A binder for this site on bacterial polyribonucleotide nucleotidyltransferase faces a mixed chemical problem. Short strands present backbone groups that can hydrogen-bond, while nonpolar side chains lie among several acidic ones, so covering the surface means displacing water from polar and oily groups alike. The structures and binding effects described here all come from computation, and none has been measured.

The target sequence is: MDFGACVEILPGTEGLLHISQIAEERIANVTDVLKEGDELAVKVIEVDKTGRIRLSRKEVLIAQKAAKS

The starting nanobody is: QVQLVESGGGLVQAGDSLRVSCAGSGFTFSRAYLGWFRQAPGKEREFVASIFRYGLTEYADSVRGRFTISRDNAESMMYLQMNSLKPEDTAVYYCAAREVRGGIVISGHSFKYWGQGTQVTVSS

Computed backbone of the complex, before any changes:
Amino acid sequence: MDFGACVEILPGTEGLLHISQIAEERIANVTDVLKEGDELAVKVIEVDKTGRIRLSRKEVLIAQKAAKS
Amino acid sequence: QVQLVESGGGLVQAGDSLRVSCAGSGFTFSRAYLGWFRQAPGKEREFVASIFRYGLTEYADSVRGRFTISRDNAESMMYLQMNSLKPEDTAVYYCAAREVRGGIVISGHSFKYWGQGTQVTVSS
Repeated sequence: MDFGACVEILPGTEGLLHISQIAEERIANVTDVLKEGDELAVKVIEVDKTGRIRLSRKEVLIAQKAAKS
Repeated sequence: QVQLVESGGGLVQAGDSLRVSCAGSGFTFSRAYLGWFRQAPGKEREFVASIFRYGLTEYADSVRGRFTISRDNAESMMYLQMNSLKPEDTAVYYCAAREVRGGIVISGHSFKYWGQGTQVTVSS
């Protein structure tokens, strides 16, 4: 079974945030980190040939850490 | 009152195709997160497929490439097209729904409404 969340990134547009992309650390359960109603910073990492949008929070967190000083 | 009613189950042979349907009423179908689950005798109910509000789909690995979930919001219907059926696909298939209010839907979890199920039997 696939685990993750669907995120509406714009009105009428949704992407998939796979559990492996939620944080830098391994997550046992999506619900330990995410709740419906949360606001998330995510990045589009892929749009496949069928138009499916793949998202990452992990890459945002990595970029945020790299930018701190 | 929320109702989910499955139909289209039956007995087929391995390799056949079958389409099961789910009619929804009593909730805003077009805003719902929808899914199919199945339960074989003596086993726990397992996730088969889900479809988000704007048509994004997810599938269990065991059915990926063979099954296709779809939705028709105008008719308040969800479908599961099952191709290349195998005996291990034998189960009661349930449709499930959850009304969504935010911009985040956690995959495969927290379904609130369930149908009564439709039996799919695949003989060898």

The nanobody's CDR3 loop pairs with the target backbone, its G103, V105 and S107 bonding to target E8, C6 and G4, respectively, while CDR2 gathers around target E14. Numbering runs sequentially along each chain and follows no antibody scheme. Each candidate carries one script-chosen edit to the parent, the best nanobody so far.

Y to H at position 54 is predicted to impair binding, so the parent stands. The CDR2 tyrosine lies against target E8, G12 and E14, and its backbone bonds to E14. The smaller histidine may cover this patch less well, but the candidate cannot be placed reliably, leaving its contacts unknown.

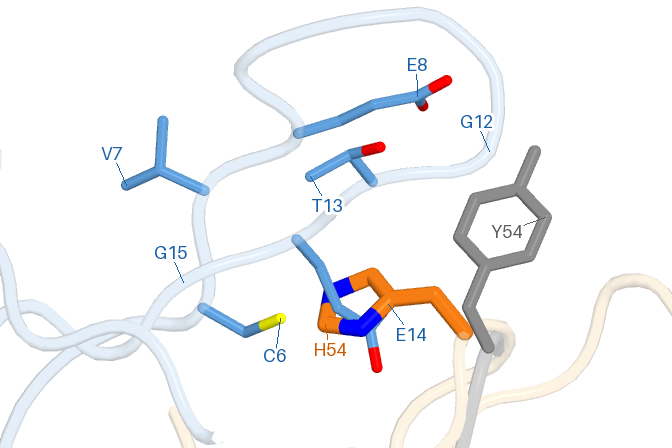
Y to H at position 54, laid onto the parent's pose near target E8, G12 and E14, with the old side chain gray, the new one orange and the target blue. Dashes in these pictures mark polar contacts in a single prediction; the text follows the consensus of the predictions, so the two can differ.

I to Y at position 104 is expected to enhance affinity greatly, and this candidate becomes the parent. The CDR3 isoleucine touches target D38 and L40. Tyrosine keeps L40, reaches V7, K35 and E36, and hydrogen-bonds to the target backbone at K35 and D38. Broader packing combined with polar anchoring probably explains the gain, although CDR2 contacts also shift.

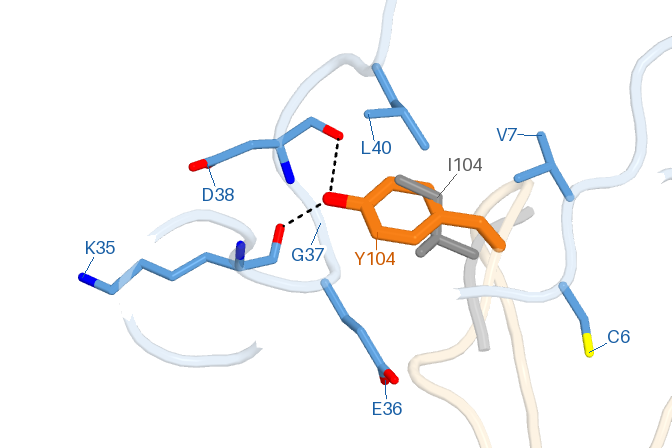
I to Y at position 104, with target V7, K35, E36, D38 and L40.

With G to R at position 103, the candidate comes out ahead in the prediction, and the edit is kept. Both residues make the same backbone hydrogen bond with target E8, so the contacts do not explain the gain. A positive charge may suit the acidic surroundings, but this arginine forms no salt bridge.

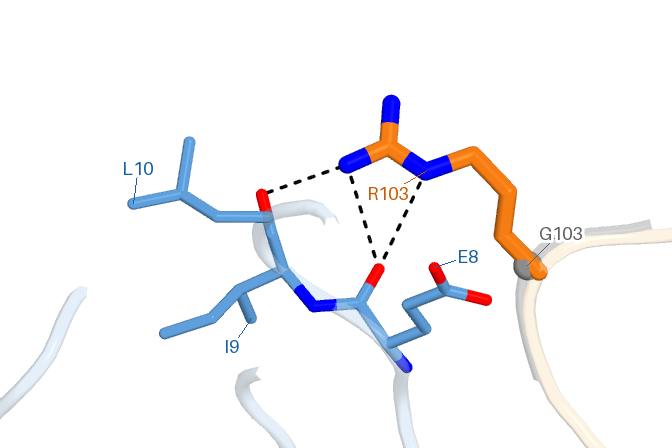
G to R at position 103, beside target E8, I9 and L10.

L to K at position 56 makes the nanobody far less likely to bind, by the model, and is discarded. Leucine rests on target C6, E14 and G15, with a backbone bond to E14. The lysine candidate has no dependable placement; one possible cause is the cost of bringing a charge into a closely packed spot.

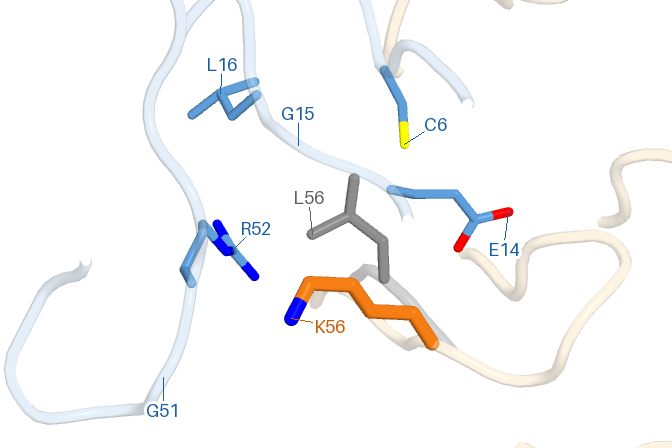
L to K at position 56, with target C6, E14, G15 and R52.

F to M at position 52 leaves predicted binding about the same, and phenylalanine stays. Methionine covers target C6 and E14 as the ring does, although binder Y54 loses a hydrogen bond to target E8. Nonpolar bulk seems to matter more here than aromaticity.

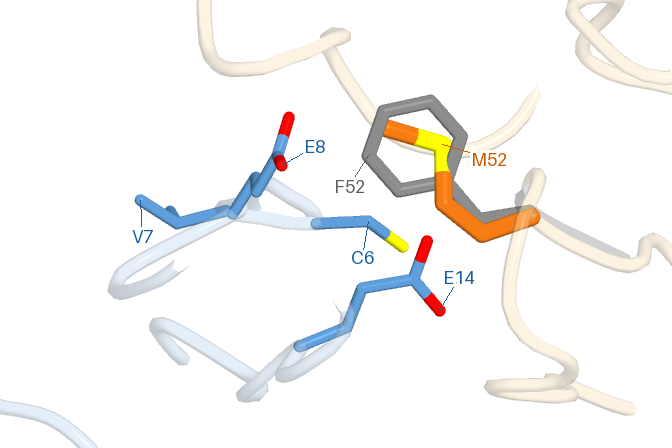
F to M at position 52, near target C6 and E14.

Y to H at position 104 comes out about level in the prediction and is not adopted. Histidine still packs against target V7 and L40 and bonds to the K35 backbone, while giving up the D38 bond and the packing on K35 and E36. A ring that can donate that one hydrogen bond appears sufficient.

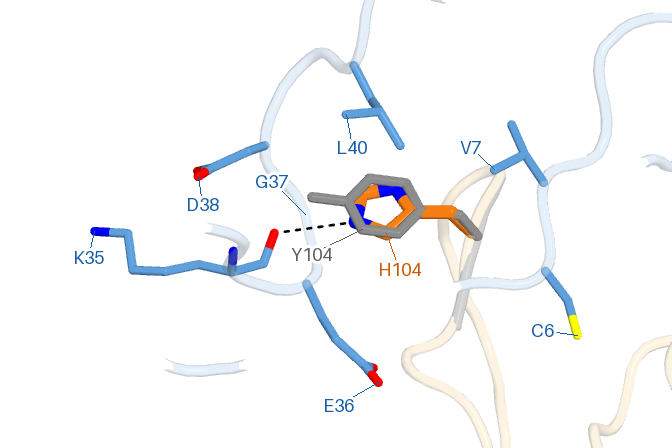
Y to H at position 104, with target V7, K35, D38 and L40.

Y to V at position 59 has little effect on expected affinity, and the parent is unchanged. Neither residue is in lasting contact with the target, which plausibly explains the tolerance.

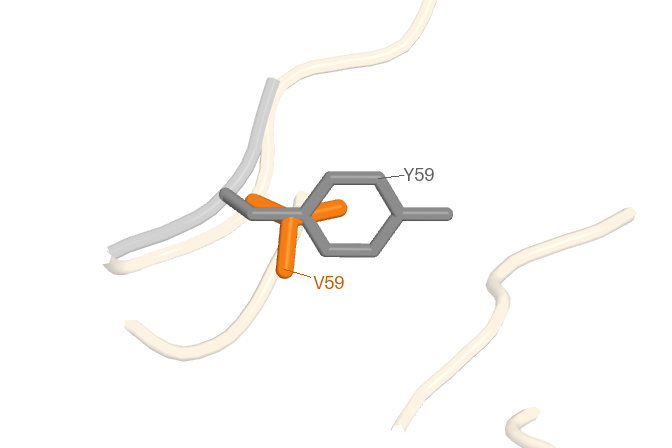
Y to V at position 59, with no target residue close enough to be drawn.

The candidate with Y to G at position 104 comes out behind in the prediction and is set aside. Glycine only grazes target C6, V7 and E36, and binder R53 loses its backbone bond to target E14. Removing the side chain forfeits the ring's packing and hydrogen bonds together, the likely source of the penalty.

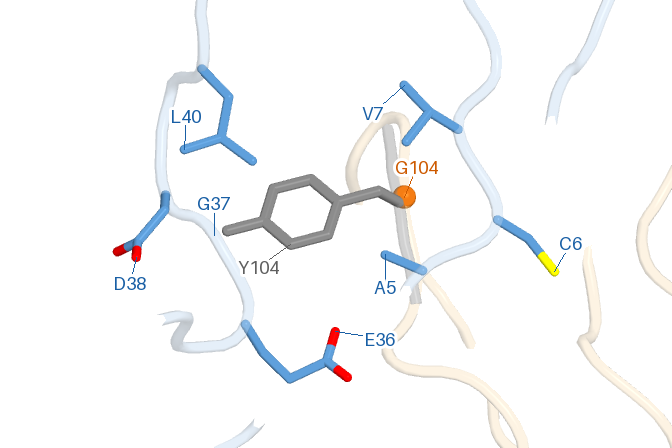
Y to G at position 104, among target C6, V7, E36 and L40.

Y to I at position 104, a return to the starting residue, is expected to reduce affinity, so tyrosine remains. Isoleucine settles back onto target D38 and L40, without the V7 contact or the bonds to the target backbone. Hydrophobic bulk alone seems a poor substitute for a polar ring.

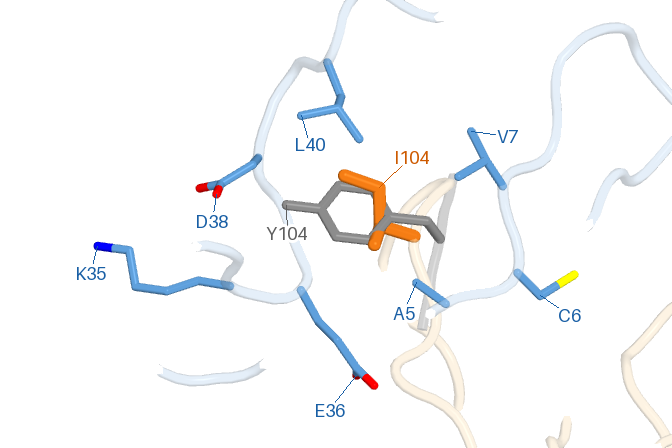
Y to I at position 104, with target V7, K35, D38 and L40.

F to Y at position 52 is predicted to impair binding and is dropped. The ring still meets target C6 but no longer packs against E14. Since methionine is tolerated, the added hydroxyl is the likely difficulty, perhaps displacing the ring or being costly to strip of water.

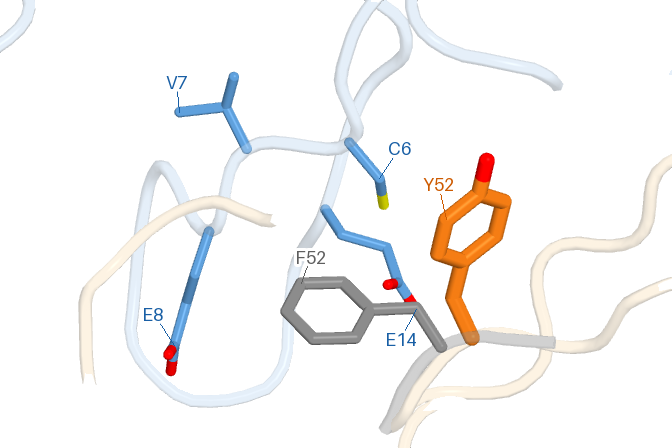
F to Y at position 52, beside target C6, V7 and E14.

R to T at position 103 falls far behind in the prediction, and arginine is retained. The parent pairs with target E8 through its backbone here, whereas the candidate's position on the target is too uncertain to read. Threonine branches close to the backbone, unlike glycine or arginine, and might distort the loop, but this is conjecture.

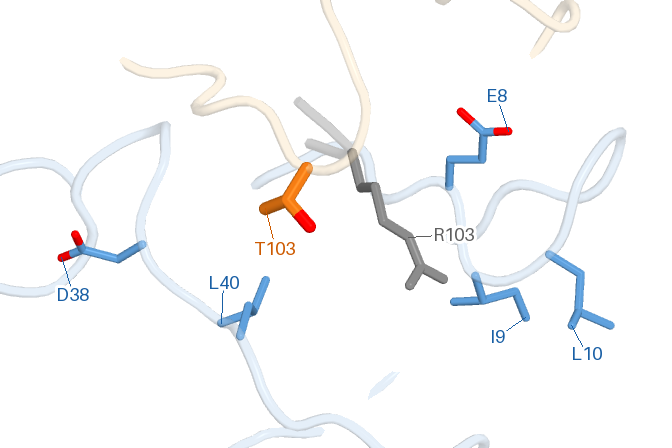
R to T at position 103, laid onto the parent's pose near target E8, I9 and L10.

R to K at position 98 is predicted to improve binding, giving a new parent. Either side chain forms a salt bridge with target E36, and with lysine, binder S107 regains a hydrogen bond to the backbone of target A5. The more compact charged group may let CDR3 sit more comfortably while preserving the ion pair.

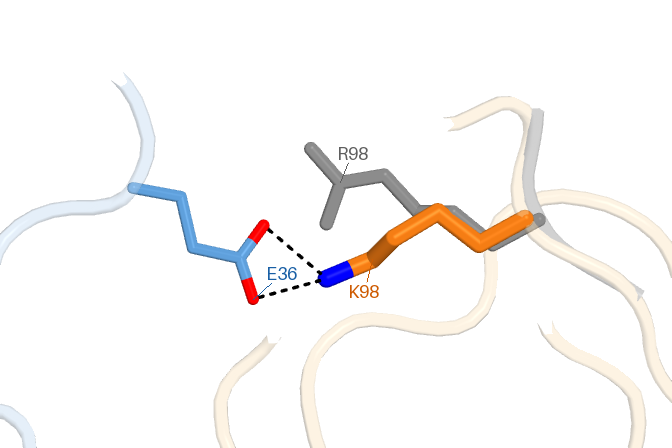
R to K at position 98, facing target E36.

After S to Q at position 107, the nanobody is about as likely to bind, by the model, and the edit is not carried forward. Glutamine keeps the bonds to target G4 and lies along G4, A5 and C6, but loses serine's F3 contact and A5 bond. Binder E58 gains a salt bridge with target R52, while it and binder F47 both leave target F3. These changes may roughly cancel.

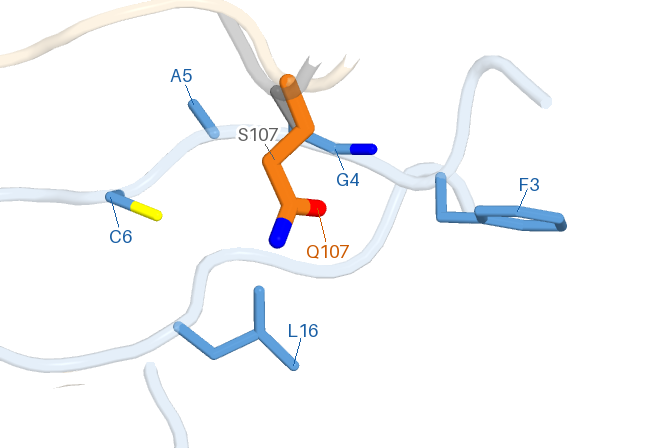
S to Q at position 107, along target F3, G4, A5 and C6.

Y to I at position 104, now in the parent carrying K98, again comes out behind in the prediction and is rejected. Packing shrinks from target V7, K35, E36 and L40 to D38 and L40, and the bond to the K35 backbone disappears. The modelled preference for tyrosine thus holds with either basic residue at position 98.

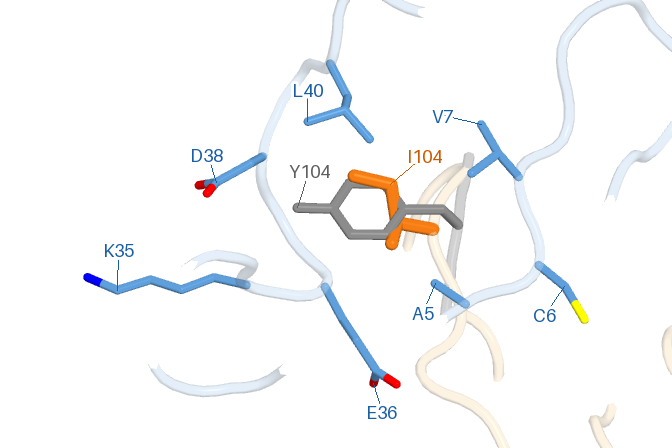
Y to I at position 104, near target V7, K35, E36, D38 and L40.

S to I at position 107 is expected to enhance affinity and passes into the parent. Isoleucine preserves the backbone pairing with target G4 and trades serine's side-chain hydrogen bonds for packing across target F3, G4, A5 and C6. The bridge from binder E58 to target R52 also appears, but glutamine brings that without a predicted benefit. Nonpolar coverage that includes F3 is therefore the likelier explanation.

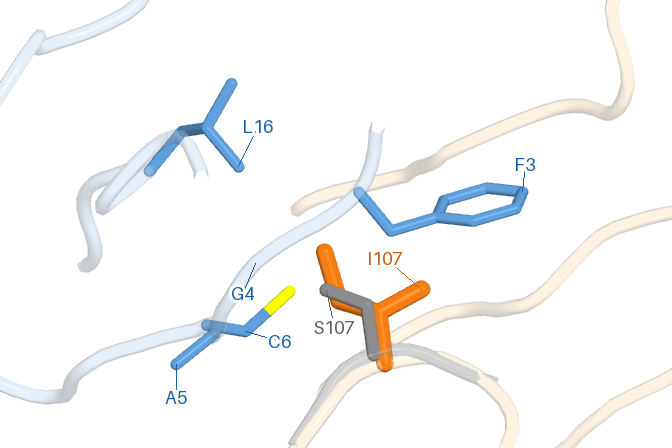
S to I at position 107, with target F3, G4, A5 and C6.

L to K at position 56, repeated in this parent, is predicted to impair binding severely, and leucine stays. The packing on target C6, E14 and G15 gives way to glancing contact with E14, G51 and R52, and binder T57 loses its backbone bond to target R52. Lysine forms no salt bridge with E14, and the nearby arginine may repel it.

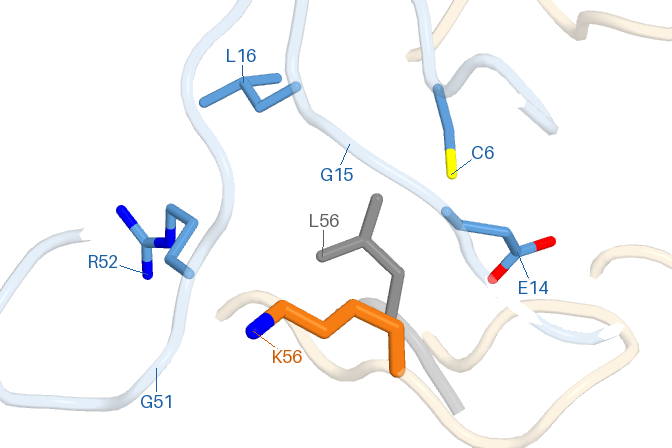
L to K at position 56, near target C6, E14, G51 and R52.

The best design overall combines R to K at position 98, G to R at position 103, I to Y at position 104 and S to I at position 107. It comes out far ahead of the starting nanobody in the prediction, with a confidently modelled interface.

Its sequence is: QVQLVESGGGLVQAGDSLRVSCAGSGFTFSRAYLGWFRQAPGKEREFVASIFRYGLTEYADSVRGRFTISRDNAESMMYLQMNSLKPEDTAVYYCAAKEVRGRYVIIGHSFKYWGQGTQVTVSS

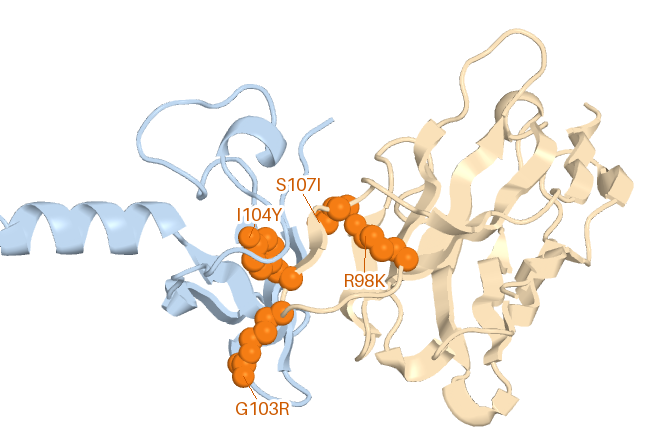
The whole final complex, with the target pale blue, the binder pale orange and the side chains that differ from the start as orange spheres.

The predictions favor a binder whose CDR3 pairs with the backbone of target G4, C6 and E8, while its CDR2 backbone holds target E14. In CDR3, they favor lysine at position 98 opposite target E36, arginine at 103, a hydrogen-bonding ring such as tyrosine or histidine at 104, and nonpolar isoleucine at 107. In CDR2, they favor phenylalanine or methionine at 52, tyrosine at 54 and leucine at 56. They count against tyrosine at 52, histidine at 54, and glycine or isoleucine at 104, and most strongly against lysine at 56 and threonine at 103.